User: What is the target?

Expert: It is a protein of the Ras-like GTPase superfamily from Hexamita inflata, possibly just one domain of it.

User: The target sequence is: MKDVKQYKGVEGHKTFKVTIIGLPKSGKSTLLYQFAKLSDPFTRQPGYFETLRDERPVTLQTSGGAVNCLFIDNNINDYANARPDQWQRIIADTDCLICMCECNAASVQQAQYLIQIFRQYQNCLTLLVANKSDDYDPDQIKQGQLDGYASQVGAVGLMISAVQGLNFDHLQFIIADLLMNPRQKYGNIQAVQSMPKRAQPNRPKNLVPGGAMGGCCM

The starting design, an 89-residue minibinder, is: SDDFDAEFDEIIERVMAELDELLEENRDELTAGERDMMREDFRRFLNAFKRQMRDDDDDDDFDDDDTEFRFLVFLAFGMVEMFIQNKRQ

Co-folded model of the target and the binder:
Amino acid sequence: MKDVKQYKGVEGHKTFKVTIIGLPKSGKSTLLYQFAKLSDPFTRQPGYFETLRDERPVTLQTSGGAVNCLFIDNNINDYANARPDQWQRIIADTDCLICMCECNAASVQQAQYLIQIFRQYQNCLTLLVANKSDDYDPDQIKQGQLDGYASQVGAVGLMISAVQGLNFDHLQFIIADLLMNPRQKYGNIQAVQSMPKRAQPNRPKNLVPGGAMGGCCM
Amino acid sequence: SDDFDAEFDEIIERVMAELDELLEENRDELTAGERDMMREDFRRFLNAFKRQMRDDDDDDDFDDDDTEFRFLVFLAFGMVEMFIQNKRQ
């Protein structure tokens, strides 16, 4: 039996923004679909014909109460083509950032780099979620290794399988706990608060230079 | 295939040129040895990414090659920033 943290008084609480980014084929849509079913068990998986919605209301159900969230799904083409002011809008007012990858070191490294870029714009709680732990992979890392990688970018790491539901309850608990107990610090979240003095590194040639303008457009 | 390899190798060299510029802009915080190490590490990363993309038979996650190029440069920025932030601690 899993221990579930009790939460005091969720009446009148705000809706928390949970922003999801991740690598190609990391299982973002599957995970978002699993979360959506928590609030509406008749939720349909989007078909070929339907445009995937990038915002979904989700109510996390815990023994401590309900936690209302808005999950924001972001396609890699949206942020790879974005200008700095659009990156700021992607993560603006985010209460929890989830970066998804697969359970191997190369995929985790890509996720670390993504996290580092976005955390320059928002100091928020960050989870590095390695999905597909049920798939055979001779290079698969272990949870302890993921913990180390996640701490390098101020994130909390968790291995899951969205398809099989492995650690899905634990993921829900961690998200709820982080959102309801913000004084708890996980990993090196504080590193994002100190922006480098110099201009940000050069962006792809189709991007506006980062500077102060990138940080103030909303 | 040979066409995929040649086209992706061109993307690699374009990305490495962007990384070189980024490393030079940050030479005040990065030693020559650190810059060499990051160039080598990122080239290894790009070659691993190339193999991942070659073996991926049902995924067209990137809209086009320019988007893929920008994503890889984006990751290079993340690598350099991660290294600098870890040094400052």
């Amino acid at each position: 039996m899993k221990d579930v943290k009790q939460y005091k008084g969720v009446e009148g609480h705000k809706t928390f923004k949970v922003t999801i980014i991740g690598l190609p084929k990391s299982g973002k849509s599957t995970l978002l679909y699993q979360f959506a079913k928590l609030s509406d068990p008749f939720t349909r998986q989007p078909g070929y014909f339907e445009t995937l919605r990038d915002e979904r209301p989700v109510t996390l159900q815990t023994s401590g109460g309900a936690v209302n969230c808005l999950f924001i799904d972001n396609n890699i083409n949206d942020y790879a083509n974005a200008r700095p002011d659009q990156w700021q809008r992607i993560i603006a007012d985010t209460d929890c950032l989830i970066c998804m990858c697969e359970c191997n070191a190369a995929s985790v490294q890509q996720a670390q780099y993504l996290i580092q870029i976005f955390r320059q714009y928002q100091n928020c709680l960050t989870l590095l979620v390695a999905n597909k732990s049920d798939d055979y992979d001779p290079d698969q890392i272990k949870q302890g290794q993921l913990d180390g990688y996640a701490s390098q970018v101020g994130a909390v790491g968790l291995m899951i399988s969205a398809v099989q539901g492995l650690n899905f309850d634990h993921l829900q608990f961690i998200i709820a706990d982080l959102l309801m107990n913000p004084r708890q610090k996980y990993g090196n979240i504080q590193a994002v608060q100190s922006m480098p003095k110099r201009a940000q590194p050069n962006r792809p040639k189709n991007l506006v230079p980062g500077g102060a303008m990138g940080g103030c457009c909303m | 295939s040979d066409d995929f390899d040649a086209e992706f190798d061109e993307i690699i060299e374009r990305v490495m040129a962007e990384l070189d510029e980024l490393l030079e802009e940050n030479r005040d915080e990065l030693t020559a040895g650190e810059r060499d190490m990051m160039r080598e590490d990122f080239r290894r990363f790009l070659n691993a990414f190339k193999r991942q993309m070659r073996d991926d038979d049902d995924d067209d996650d990137f809209d086009d090659d320019d988007t893929e190029f920008r994503f890889l440069v984006f990751l290079a920025f993340g690598m350099v920033e991660m290294f600098i932030q870890n040094k400052r601690q």

Where does it sit?

Expert: It lies across the target's helices around I76 to W87 and Q110 to Q120, and the loop carrying P24 and K25. The binder's third helix supplies much of the contact, helped by its second helix and an acidic loop. Every structure and outcome here is computed, with nothing measured.

User: What happens to binding when the binder carries E25N/F49M?

Expert: Binding probably deteriorates. The binder's E25, in helix 1, has no stable contact, while F49, in helix 2, rests against the target's Q110. The variant cannot be placed reliably, and this step cannot separate the two edits. The starting design remains the running best.

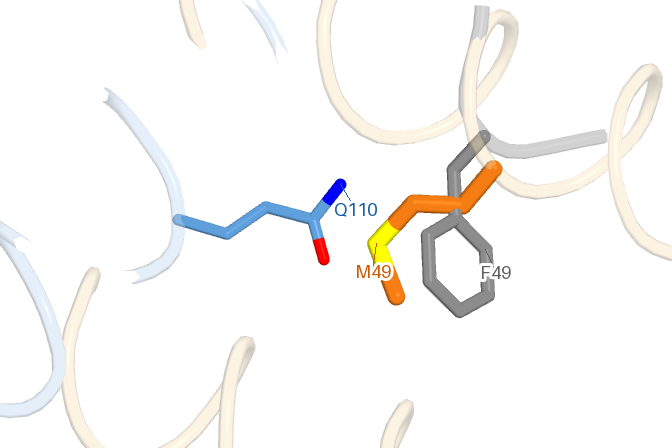
F49M near the target's Q110, with the variant laid onto the earlier pose, the old side chain gray, the new one orange and target residues blue. These views use one predicted model apiece and draw its polar contacts as dashes; the description keeps to bonds found in a majority of the models.

User: Rank D61S against the running best: which binds more strongly?

Expert: Neither; the predictions look equivalent. In the binder's loop, D61 touches the target's P24 and hydrogen-bonds to the backbone of K25. Serine keeps only the bond from its own backbone to the target's N77, and the pose shifts. The aspartate side chain seems dispensable, but with no gain, D61 stays.

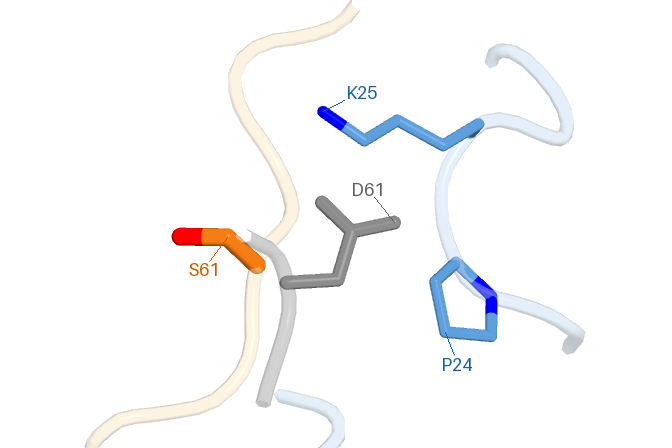
D61S with the target's P24 and K25.

User: What does D61E do to affinity?

Expert: Nothing meaningful; predicted affinity holds steady. Glutamate forms a salt bridge with the target's K25 and keeps the backbone bond to N77. The pose shifts, however, and the binder's E81 leaves the target's Q116 and Q120. Gains and losses may cancel, and the edit is not adopted.

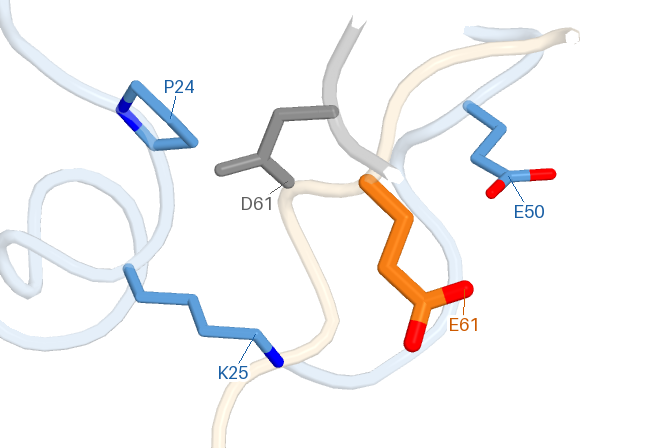
D61E with the target's P24, K25 and E50.

User: Good or bad for binding: F49M alone?

Expert: Very bad, by prediction. Replacing the ring that lies against the target's Q110 is enough to leave the binder without a dependable pose. Flexible methionine may support that contact, or the binder's own fold, less well than rigid phenylalanine. F49 stays.

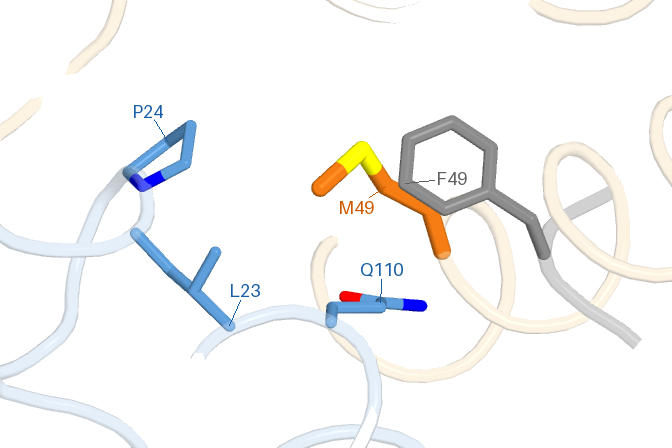
F49M with the target's L23, P24 and Q110.

User: Give me a call on E81S: keep, cut, or indifferent?

Expert: Keep; predicted binding improves greatly. In helix 3, E81 leans on the target's Q116 and Q120. Serine hydrogen-bonds to both and to S194, and touches P196. The pose shifts, bringing the binder's L22 and N26 against the target's P196, and E25 against R198. A short polar side chain apparently lets this target loop settle closer. This becomes the running best.

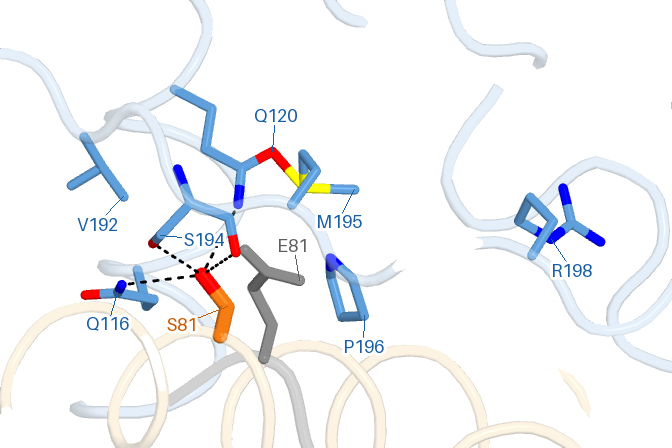
E81S with the target's Q116, Q120, S194 and P196.

User: What happens to binding with E18R/F74Y?

Expert: It probably deteriorates. Position 18, in helix 1, only grazes the target's tail with either side chain. In helix 3, F74 contacts the target's W87 and I117; tyrosine hydrogen-bonds to W87 and meets A80 and L207, but leaves I117. The pose shifts, and helix 1 loses contacts with the target's P196 and K197. Either edit could be responsible, and both are dropped.

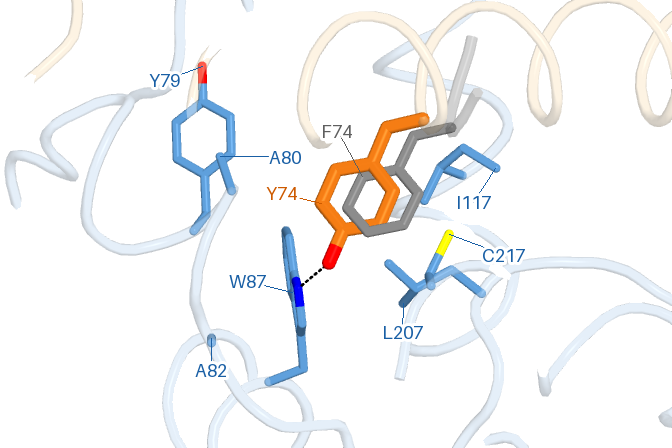
F74Y with the target's A80, W87, I117 and L207.

User: Which binds more strongly, L22F or the running best?

Expert: The running best, as modelled. The binder's L22 sits against the target's P196, whereas phenylalanine meets L207 instead. In the shifted pose, the binder's N26 also loses P196 and K197. The ring may be too bulky to let helix 1 lie along this loop.

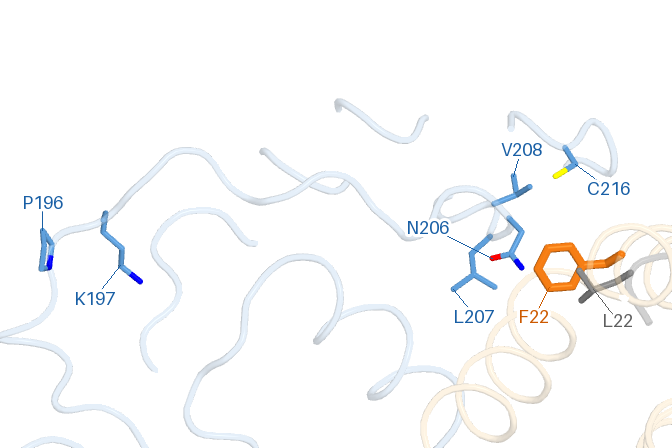
L22F with the target's P196, K197 and L207.

User: What does D59E do to affinity?

Expert: It raises predicted affinity. By now D59, in the binder's loop, only brushes the target's K25. Glutamate hydrogen-bonds to the target's Y48, and the binder's Q52 regains a hydrogen bond to Q110. The same charge on a longer side chain plausibly supplies useful reach. The running best now carries D59E/E81S.

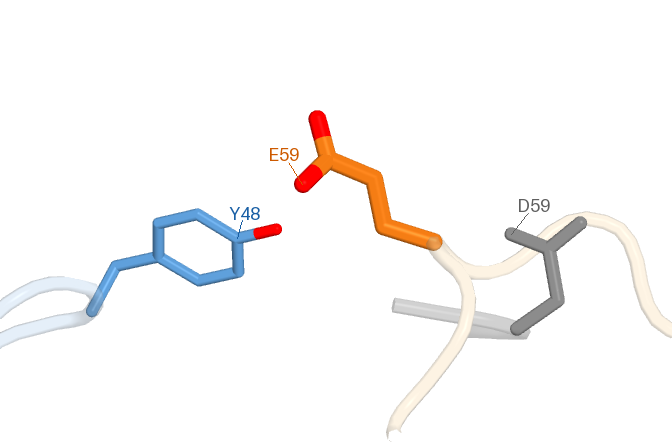
D59E with the target's Y48.

User: Is M82L good or bad for binding?

Expert: Bad, in the prediction. In helix 3, M82 nestles among the target's Q112, Y113, Q116 and V153. Leucine keeps only Q116 of these and meets Q120 as the pose shifts, while the binder's F49 and Q52 leave the target's Q110. A branched side chain probably fits this hollow less well than slender methionine, so M82 stays.

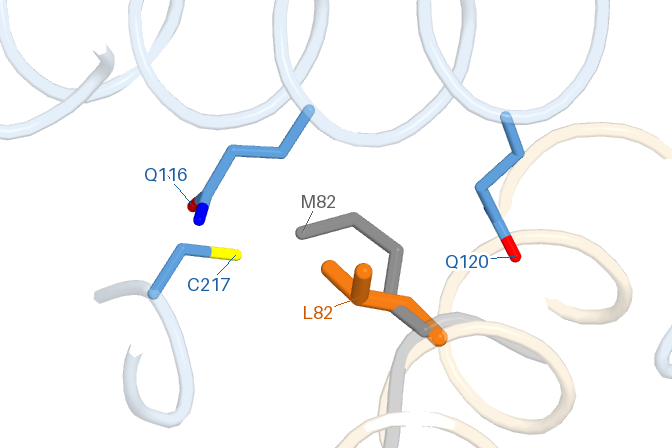
M82L with the target's Q116, Q120 and C217, the old binder laid onto the new pose.

User: Keep, cut, or indifferent on F71I?

Expert: Cut; predicted binding worsens sharply. F71, in helix 3, spans the target's L23, P24, I76 and Y79. Isoleucine reaches only I76 and A80, and the binder's nearby T67 loses its hydrogen bond to the target's N81. This broad hydrophobic patch seems to need a ring to cover it.

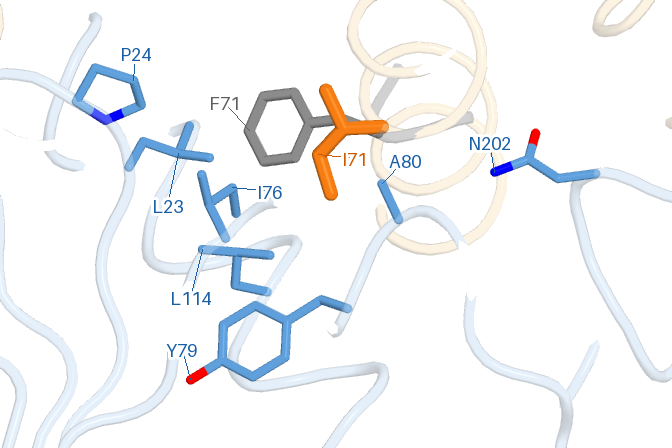
F71I with the target's L23, P24, I76, Y79 and A80.

User: What happens to binding with Q85L?

Expert: It probably deteriorates a great deal. Q85, late in helix 3, hydrogen-bonds to the target's Q116. Leucine cannot, and only skims Q116, Q193 and S194. The binder's E18 and E21 also lose salt bridges to the target's R198, and L22 leaves P196. The glutamine may help organize this polar corner, and it stays.

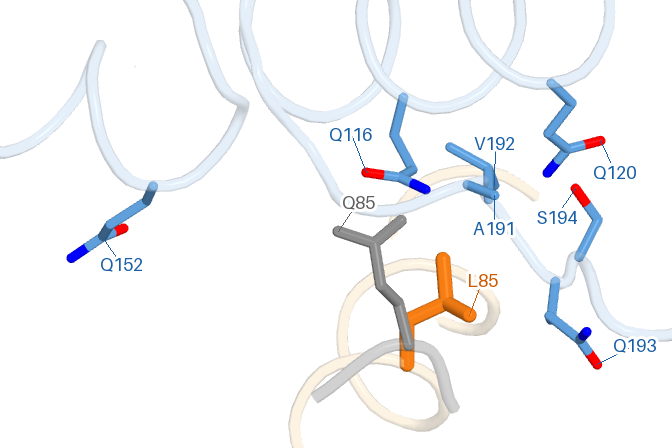
Q85L with the target's Q116, Q193 and S194.

User: How does E18Y/G78S rank against the running best?

Expert: The running best is expected to bind more strongly. Tyrosine gives up E18's salt bridge to the target's R198 and finds no lasting partner. G78, in helix 3, lightly touches the target's Y113, Q116 and I117; serine contacts I117 and hydrogen-bonds with Q120 and Y121 in a shifted pose. The lost charge, the added bulk or both could explain the result. Neither edit is kept.

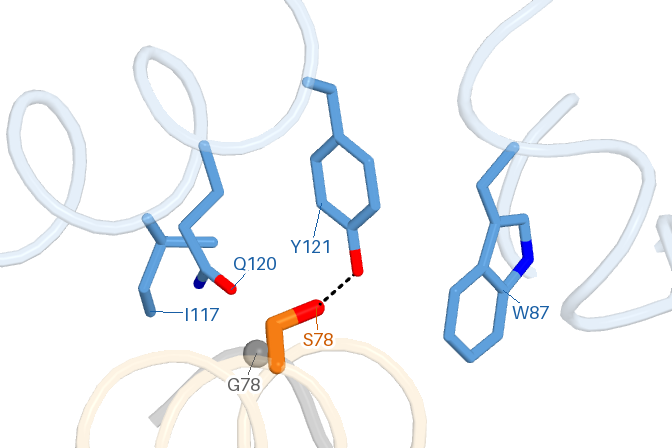
G78S with the target's I117, Q120 and Y121, the old binder laid onto the new pose.

User: What does S81G do to affinity?

Expert: It lowers predicted affinity. The binder's S81 hydrogen-bonds to the target's Q116 and S194, while glycine hardly meets Q116. Helix 1 loses contacts with the target's P196 and R198 too. Small size alone seems insufficient: the hydroxyl probably matters, and glycine may also loosen the helix. Serine stays.

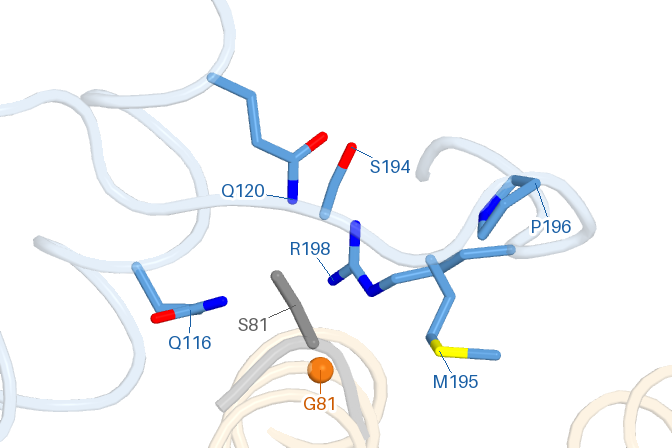
S81G with the target's Q116, S194, P196 and R198.

User: Good or bad for binding: G78R?

Expert: The prediction is very bad. Where glycine fits lightly against the target's helix, arginine touches I117 and hydrogen-bonds to Q120, but the pose shifts and the binder's N26 and D28 lose the target's K197. Both substitutions here come with a displaced binder, suggesting little room for a side chain. G78 stays.

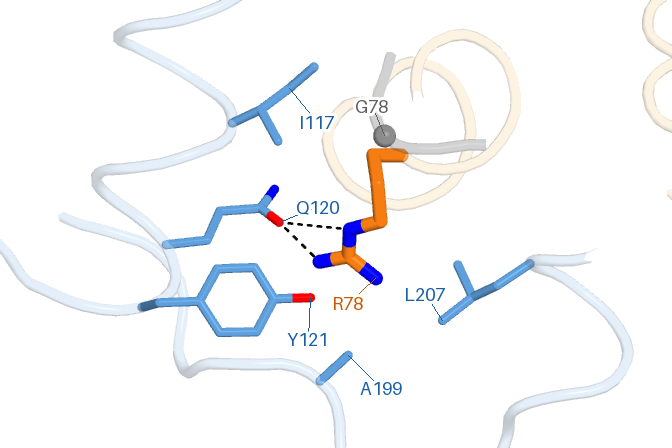
G78R with the target's I117, Q120 and Y121, the old binder laid onto the new pose.

User: What is your call on F74Y alone?

Expert: Cut; modelled binding worsens. Tyrosine keeps F74's contact with the target's W87, adds hydrogen bonds to W87 and the backbone of A82, and touches A80, P201 and N202. Yet the binder's S81 loses hydrogen bonds to the target's S194. The new bonds may not repay that loss or the cost of burying a hydroxyl.

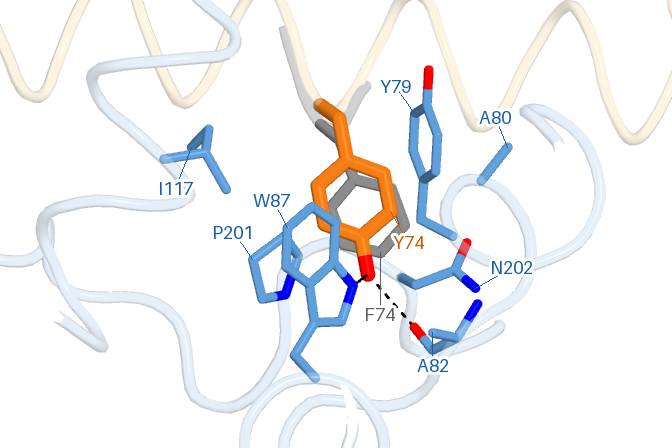
F74Y with the target's A80, A82, W87, P201 and N202.

User: What happens to binding with T67N/M82Q?

Expert: It probably deteriorates severely. Early in helix 3, T67 touches the target's N77 and N81 and hydrogen-bonds to N81; asparagine bonds to both but fits less closely. Glutamine at 82 only grazes the target's Q112, Y113, Q116 and V153, where methionine sits snugly. Losing that nonpolar fit is a plausible cause, though neither edit is isolated. Both are dropped.

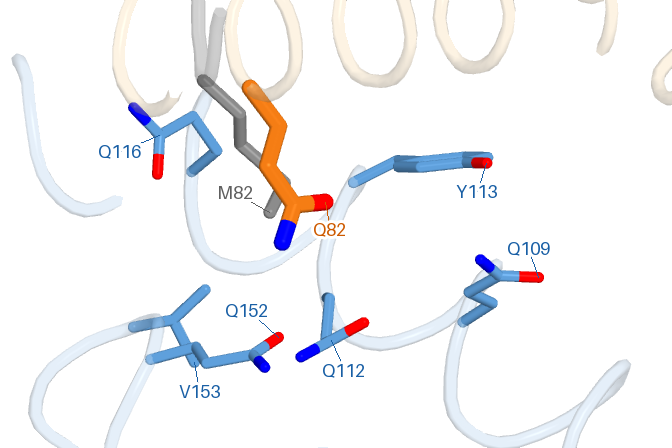
M82Q with the target's Q112, Y113, Q116 and V153.

User: Rank M79T against the running best.

Expert: The running best is predicted to bind far more strongly. M79, in helix 3, lies against the target's Y113, which threonine scarcely reaches. The pose shifts, and helix 1 loses contacts with the target's P196 and R198. Threonine is probably too short, and it is also less suited to a helix.

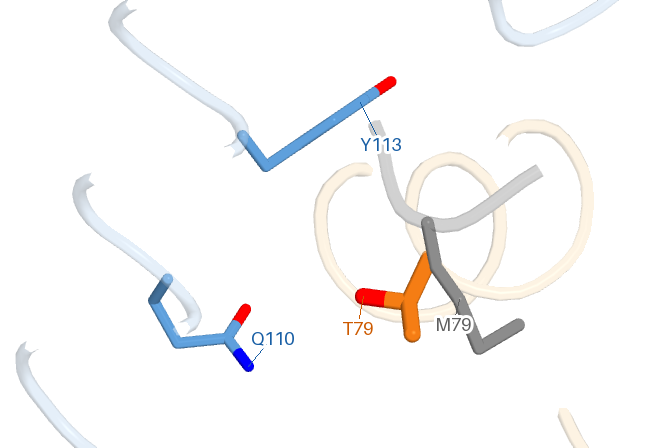
M79T with the target's Q110 and Y113.

User: What does N47E/F74L do to affinity?

Expert: It raises predicted affinity. Position 47, in helix 2, has no stable target contact before or after. Where F74 rests on the target's W87 alone, leucine fits among Y79, W87, L114 and I117. That points to a better hydrophobic fit, although N47E could contribute through charge or helix stability. Both edits enter the running best.

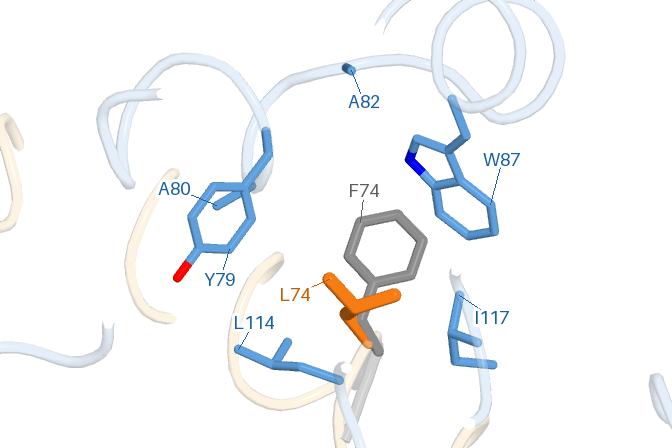
F74L with the target's Y79, W87, L114 and I117.

User: Which design is best overall?

Expert: The one carrying N47E/D59E/F74L/E81S. It is predicted to bind far better than the start, and its modelled interface is confident.

Its sequence is: SDDFDAEFDEIIERVMAELDELLEENRDELTAGERDMMREDFRRFLEAFKRQMRDDDDEDDFDDDDTEFRFLVLLAFGMVSMFIQNKRQ

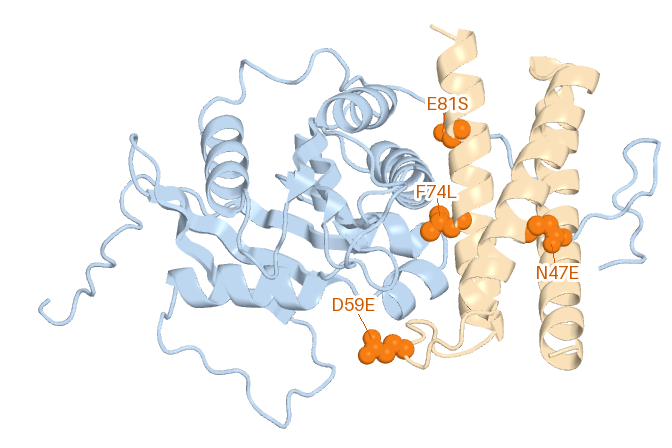
The whole final complex, with the target pale blue, the binder pale orange and side chains that differ from the start as orange spheres.

User: What does this target want from a binder?

Expert: The predictions favor a closely fitted hydrophobic face on helix 3. That means a ring at binder position 71 for the target's L23, I76 and Y79, leucine at 74 beside W87 (tried only with N47E), and methionines at 79 and 82 around Y113. L75 joins this face but is never varied. Glycine at 78 appears to allow the close approach.

At the polar edge, they favor serine at binder position 81 and glutamine at 85, both bonding to the target's Q116, with serine also holding S194. In helix 1, L22, N26 and D28 meet the target's P196 and K197. Glutamate is preferred at binder position 59, though its Y48 bond does not persist in the final model, while 61 tolerates aspartate, serine or glutamate.

The predictions disfavor extra bulk at binder positions 22 and 78, tyrosine at 74, branched replacements at 71, 79 and 82, methionine at 49, and removing the hydrogen-bonding groups at 81 and 85. A new local bond often fails to help when contacts with the target's loop from S194 to R198 are lost along the way.